Q: What surface of the target, a thioesterase superfamily protein from Betaproteobacteria, does this antibody Fv cover?

Target: MNTSQARIPTLRVRALPSSTNAYGQVQAGWLMGQIDMAGSMVAERLSKGPVTTVAVNAFQFAAPIQVGDTVSLYVDTLRVGQKSLTFKICVLAERLQGEEVLVTEVIVTFVAIDSNGKSRLLSKAD

Starting design: VH: EVQLVQSGAEVKKPGESLKISCKGSGYKKTAYWSAWVRQMPGKGLEWMGMIYIHNSATRYSPSFQGQVTISADKSITTAYLQWSSLKASDTAMYYCARKSPRSELQEPYWGQGTLVTVSS VL: DIVMTQTPLSSPVTLGQPASISCRSSQSDLEDIGEHLTSWLQQRPGQPPRLLIYKASNRASGVPDRFSGSGAGTDFTLKISRVEAEDVGVYYCMQFFISPWTFGGGTKVEIK

Predicted starting complex, target first:
């Protein structure tokens, strides 16, 4: 029985020691990779084909990620253009003790591409 | 069931300070944004700003930046709206509204409102 | 900021007749929308706002089926198929996914 009607995240991943820098802090670059992956998964589905990332805006931490956190990424569509898709991606971290904190909210833009890597209209995906 | 209970109506004089509250209950986890919305008499709704209760990340509407302080006490799931010096033009109904960062289905949740009357 | 423009400002309606309220968002470069960001609120006289419709077309719990929402892109509509006396109040469209949260100017529905 499901005791929650909570939304399922696009991506959920554990922050491990392998994700840290030399002084034990989880790297921003690791999180940027998770953001790109979560956003591209949704963008590929909506565009029905390959996409490429063209912009990441407002990437600022509200809280750090700690080793052992369960990190969840939620992707919301903001705009669908002729060739582009813009999302808000919300990143939450659940601490080992169970507290959930907001890590960041970012805005990411993807462009649909054809097999040659040239931009394409979303309407031409089939 | 999510419930938002706001503090009671206030009657104040210009220049006085005030802190009103919005307490949430019924959350399984306590990760949410808590926003304040002003409705001046006979007017529409205006977003004042919001706070993420658990790490106090705060956003203000440009129209309200520097005019009010939004704060929280995560231990009691409560958000606050505070004025250091009230003006007669602060007379309004103030609503709290909350959303999950996960974009829960039936959001935002609304409090009952707090009437603030500022008169000389 | 996303500006929400709501029409009409006032909708006097005979009991049992339909009402229709329009909302347009300022995201002018949108052509297609995959997911709607617009919600509709009802504010009865002397009461707090109440969520009617979320994500453009989904009725909130306890909302009668005479209320429906539709639209995509920048253009959204709230319809009341048959207005009842309890439907008197002010209706707002809103979005709260991008800060600042923004509201339409409101539509007063009243019985004529």

A: It covers a set of strands where Y74, L78, C90, L92 and L102 lie among charged residues, plus a loop near the N terminus. Numbering is sequential along each chain; antibody residues are marked heavy or light, and unmarked ones are the target's. Every structure and binding outcome here is computed, not measured.

Q: With that design as the template, what does heavy R102S/light G34K do?

A: It is predicted to bind far worse. Heavy R102, in CDR-H3, hydrogen-bonds to R7 and Y74, touches L92 and forms a salt bridge with E100, while light G34 has no stable contact. Losing the arginine is a plausible cause, but the changes come together and the variant cannot be placed reliably.

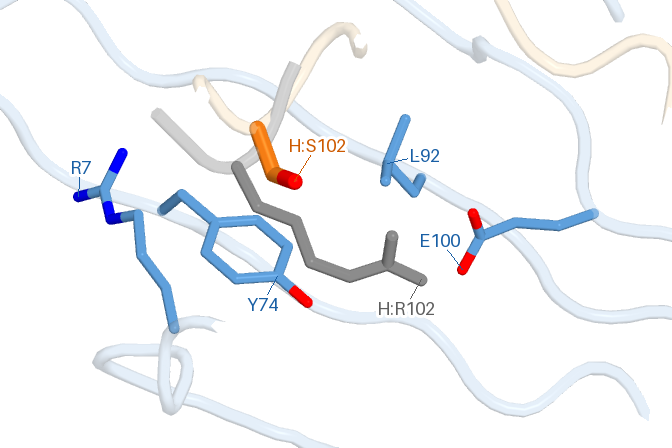
Heavy R102S near R7, Y74, L92 and E100, with the old side chain gray, the new one orange and target residues blue. These views use one predicted model apiece and draw its polar contacts as dashes; the description keeps to bonds found in a majority of the models.

Q: What about heavy S103D?

A: The change is predicted to be neutral, so the template stays. A hydrogen bond to D76 becomes a close meeting of negative charges, perhaps offset by a new salt bridge with K88.

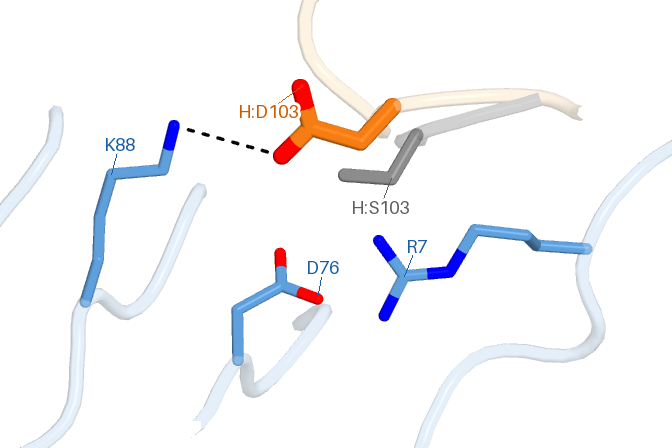
Heavy S103D beside R7, D76 and K88.

Q: And light F97L, in CDR-L3?

A: This variant is predicted to bind better and becomes the template. Leucine keeps the D76 contact and the backbone hydrogen bond to K88, and adds packing against L78 and K88. Its branched shape seems to fit better than the ring, although heavy S103 loses its bond to D76.

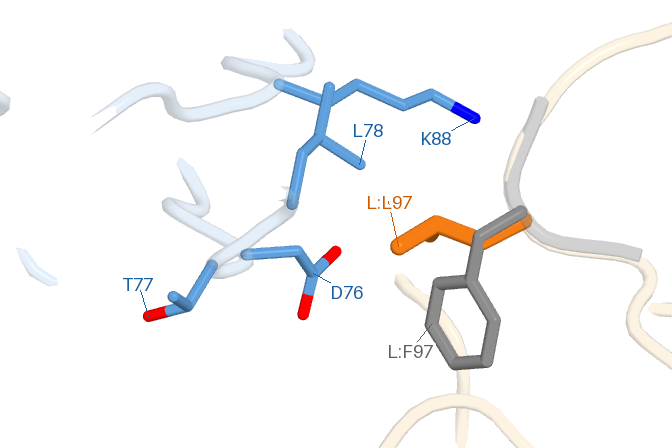
Light F97L with D76, T77, L78 and K88.

Q: How does heavy A31N/light L97N fare?

A: The pair is predicted to be deleterious. Heavy N31, in CDR-H1, adds a hydrogen bond to E100, but light N97 retains only the backbone bond to K88. The lost leucine packing probably outweighs the polar gain.

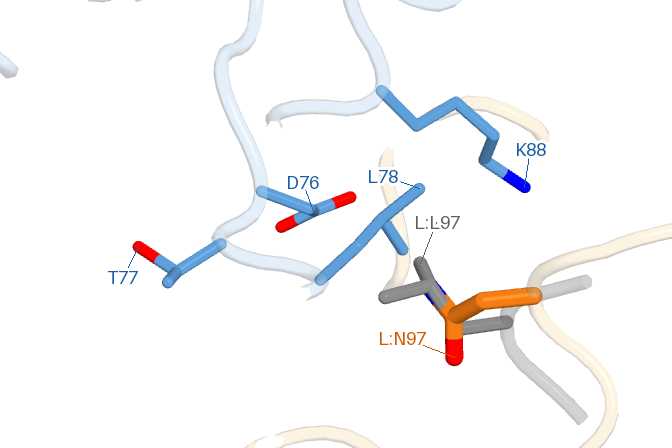
Light L97N with D76, T77, L78 and K88.

Q: What happens with heavy H54K, in CDR-H2?

A: It is predicted to be severely damaging. The histidine hydrogen-bonds to E99 and rests against E99 and V101. Lysine might seem suited to an acidic neighbour, but no dependable pose emerges to explain the result.

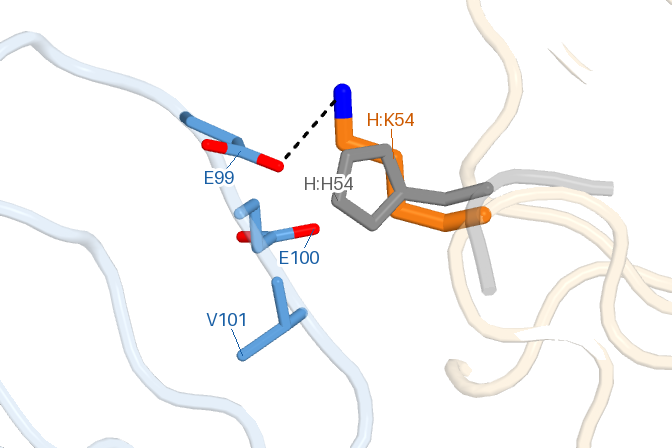
Heavy H54K near E99, E100 and V101.

Q: And heavy S103T/light I98L?

A: These changes are predicted to be tolerated, without displacing the template. Heavy T103 reaches S4, where serine only grazed R7 and D76. Light L98 meets L78 as isoleucine did, consistent with a conservative hydrophobic swap.

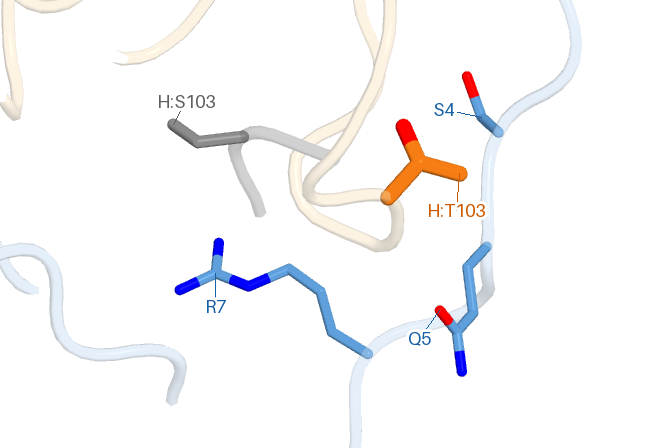
Heavy S103T near S4, Q5 and R7, with the old binder laid onto the new pose.

Q: What does heavy H54G/S103D do?

A: It is predicted to be beneficial, and both changes enter the template. Heavy G54 gives up the histidine's bond and packing, and heavy D103 only skims S4 through R7. The gains lie elsewhere: heavy Y52 meets L92, heavy N55 meets V101, and heavy P101 makes a backbone hydrogen bond to R7. Glycine may let its neighbours settle closer, though its effect is not isolated.

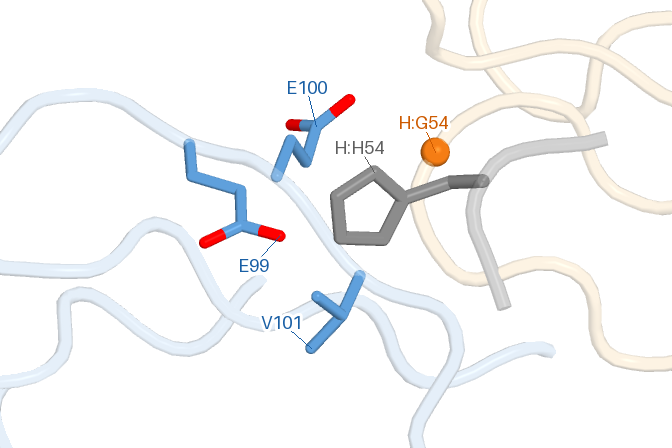
Heavy H54G near E99, E100 and V101.

Q: How about heavy A31V/R102F?

A: Predicted binding is far worse, with no trustworthy pose. Heavy A31 and heavy R102 both touch E100 in the template. Phenylalanine cannot reproduce the arginine's salt bridge or side-chain hydrogen bonding, but the valine may also contribute.

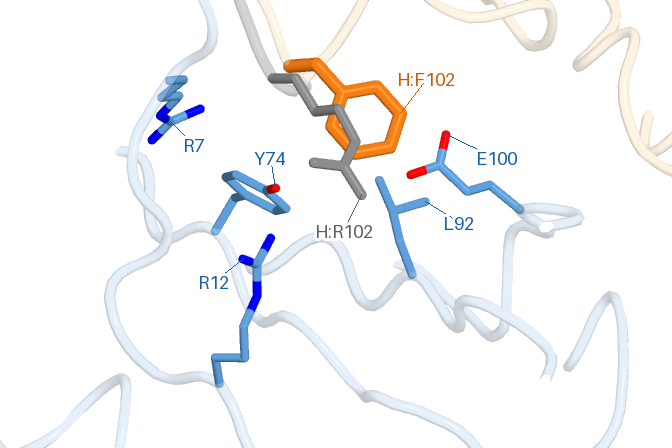
Heavy R102F with R7, R12, Y74, L92 and E100.

Q: And light D29V, in CDR-L1?

A: This is predicted to be strongly deleterious. The aspartate has no consistent target contact, and valine merely brushes V80. Heavy Y52 loses L92 and heavy N55 loses V101, but the local contacts do not explain so large an effect.

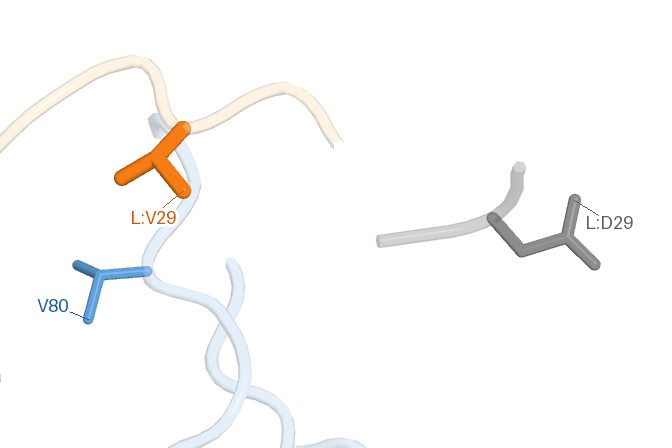
Light D29V near V80, with the old binder laid onto the new pose.

Q: What comes of heavy N55F/Q106H?

A: The variant is predicted to bind worse. Heavy N55 lies against V101 and hydrogen-bonds to the L102 backbone; phenylalanine trades both for contact with A62. Heavy H106 moves onto S4, where glutamine hardly reached N2 and T3. Either change could be responsible.

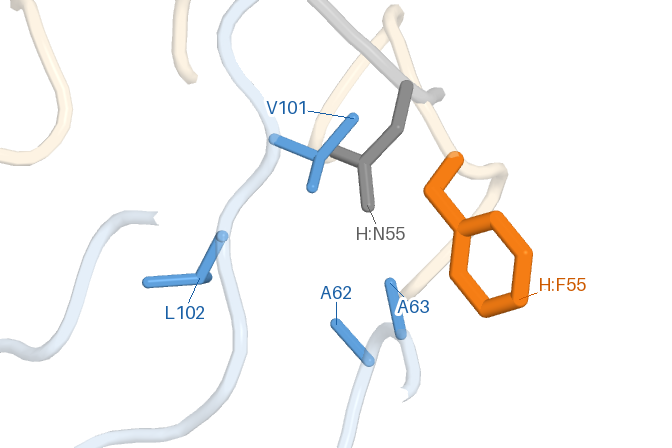
Heavy N55F among A62, A63, V101 and L102.

Q: And heavy N55A alone?

A: It is predicted to be neutral and is not carried forward. The asparagine's contacts disappear, but the pose shifts and heavy R59 meets the target's F59, perhaps compensating. The bond to L102 therefore looks dispensable.

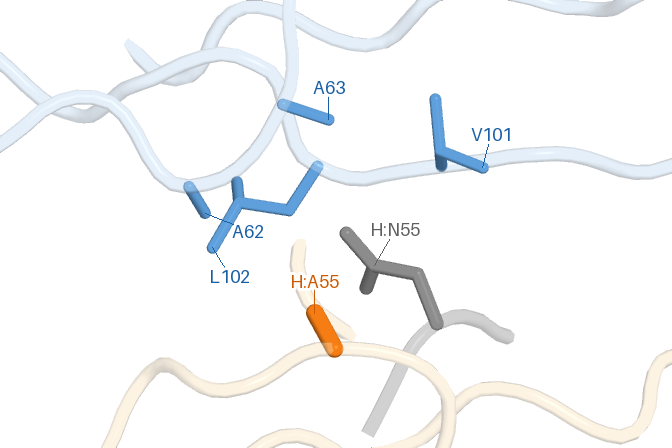
Heavy N55A among A62, A63, V101 and L102.

Q: What does heavy R102I do?

A: The change is predicted to be damaging. In a shifted pose, isoleucine lies against Y74, C90 and L92, but lacks the Y74 hydrogen bond and the E100 salt bridge. This single change suggests that hydrophobic contact cannot replace arginine's polar tip.

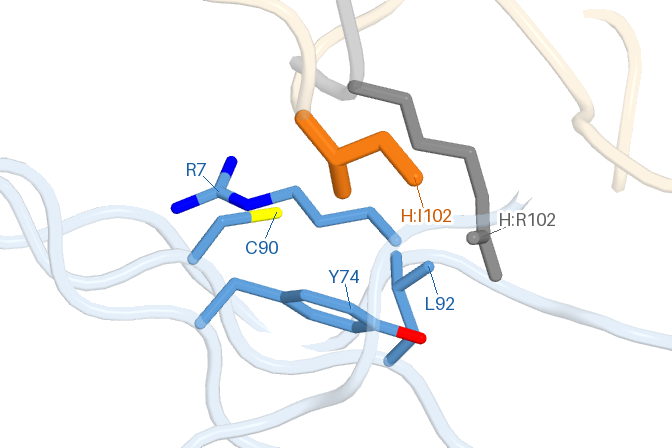
Heavy R102I near R7, Y74, C90 and L92, with the old binder laid onto the new pose.

Q: How does heavy Y52F/P101V fare?

A: It is predicted to be advantageous and becomes the template. Heavy F52 still touches L92, V101 and L102, while heavy V101 keeps proline's contacts with R7, Y74, C90 and L92. Heavy N55 gains packing against L102. Shedding a hydroxyl or freeing the backbone may refine the fit, but such similar contacts cannot say which.

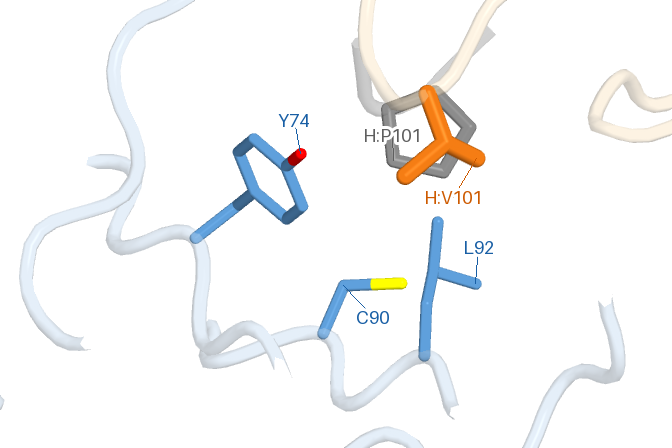
Heavy P101V against Y74, C90 and L92.

Q: And heavy Y27S/R102Y?

A: This pair is predicted to bind worse. Heavy Y102 hydrogen-bonds to E100 in place of the salt bridge, and loses the Y74 hydrogen bond and L92 packing. Heavy S27 gives up only a faint touch on S4, so the arginine's loss is the likelier cause.

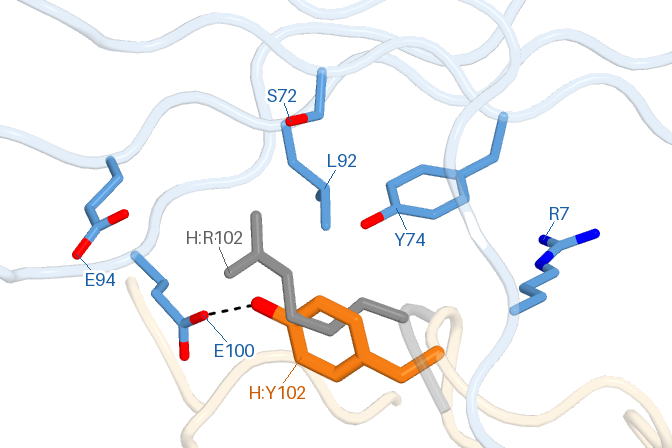
Heavy R102Y with R7, S72, Y74, L92, E94 and E100.

Q: What about heavy V101I/Q106D?

A: Together they are predicted to be deleterious. Heavy I101 loses valine's contact with L92, and heavy D106 puts a negative charge near D76, where glutamine only grazed N2. Heavy E104 also loses its salt bridge with R7. Extra bulk, repulsion or both could be the reason.

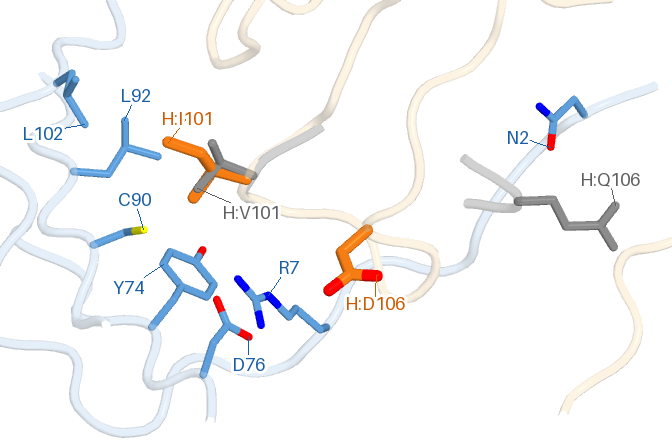
Heavy V101I/Q106D with N2, R7, Y74, D76, C90, L92 and L102.

Q: And heavy A57V, in CDR-H2?

A: It is predicted to bind better and is kept. Alanine scarcely reaches A62 and L102, whereas valine sits against both, apparently filling a small hydrophobic gap. Heavy R102 also gains contact with E94.

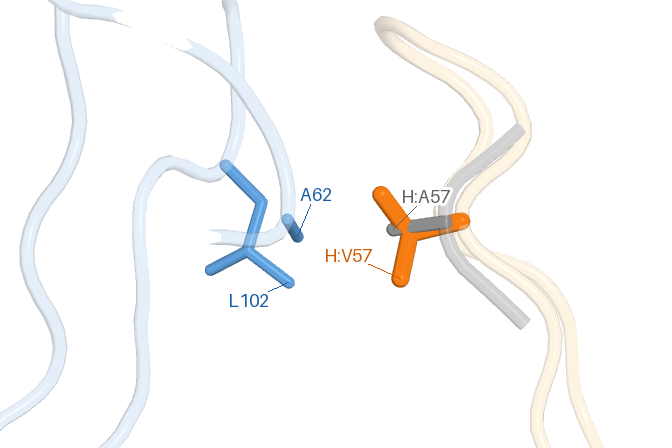
Heavy A57V beside A62 and L102.

Q: Which design is best overall?

A: That last variant, carrying heavy Y52F/H54G/A57V/P101V/S103D and light F97L. It is predicted to bind far better than the start.

Final design: VH: EVQLVQSGAEVKKPGESLKISCKGSGYKKTAYWSAWVRQMPGKGLEWMGMIFIGNSVTRYSPSFQGQVTISADKSITTAYLQWSSLKASDTAMYYCARKSVRDELQEPYWGQGTLVTVSS VL: DIVMTQTPLSSPVTLGQPASISCRSSQSDLEDIGEHLTSWLQQRPGQPPRLLIYKASNRASGVPDRFSGSGAGTDFTLKISRVEAEDVGVYYCMQFLISPWTFGGGTKVEIK

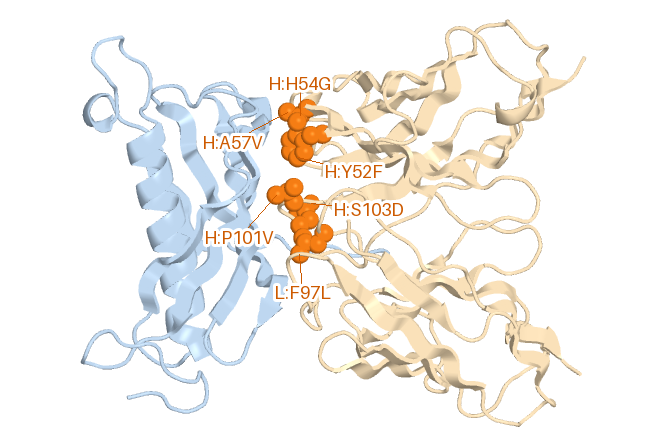
The final complex, with the target pale blue, the binder pale orange and side chains that differ from the start as orange spheres.

Q: What does this target want from a binder?

A: The predictions favor hydrophobic packing along the strands, with an arginine reaching the nearby acids. Heavy R102 lies against Y74 and L92, hydrogen-bonds to Y74 and forms salt bridges with E94 and E100. Aliphatic side chains of modest size suit the other patches: light L97 and light I98 at L78, heavy V57 at A62 and L102, and heavy V101 at Y74, C90 and L92. The rings of heavy W33 and heavy F52 cover L102. Only light F97L and heavy A57V show a predicted benefit alone; the other retained changes, including glycine at heavy 54, are supported as pairs.

The predictions argue against replacing heavy R102, placing lysine at heavy 54, or placing valine at light 29 despite its lack of steady contact. More tentatively, since these come from paired changes, they disfavor a polar side chain at light 97, extra bulk at heavy 55 or 101, and an acid at heavy 106, near D76.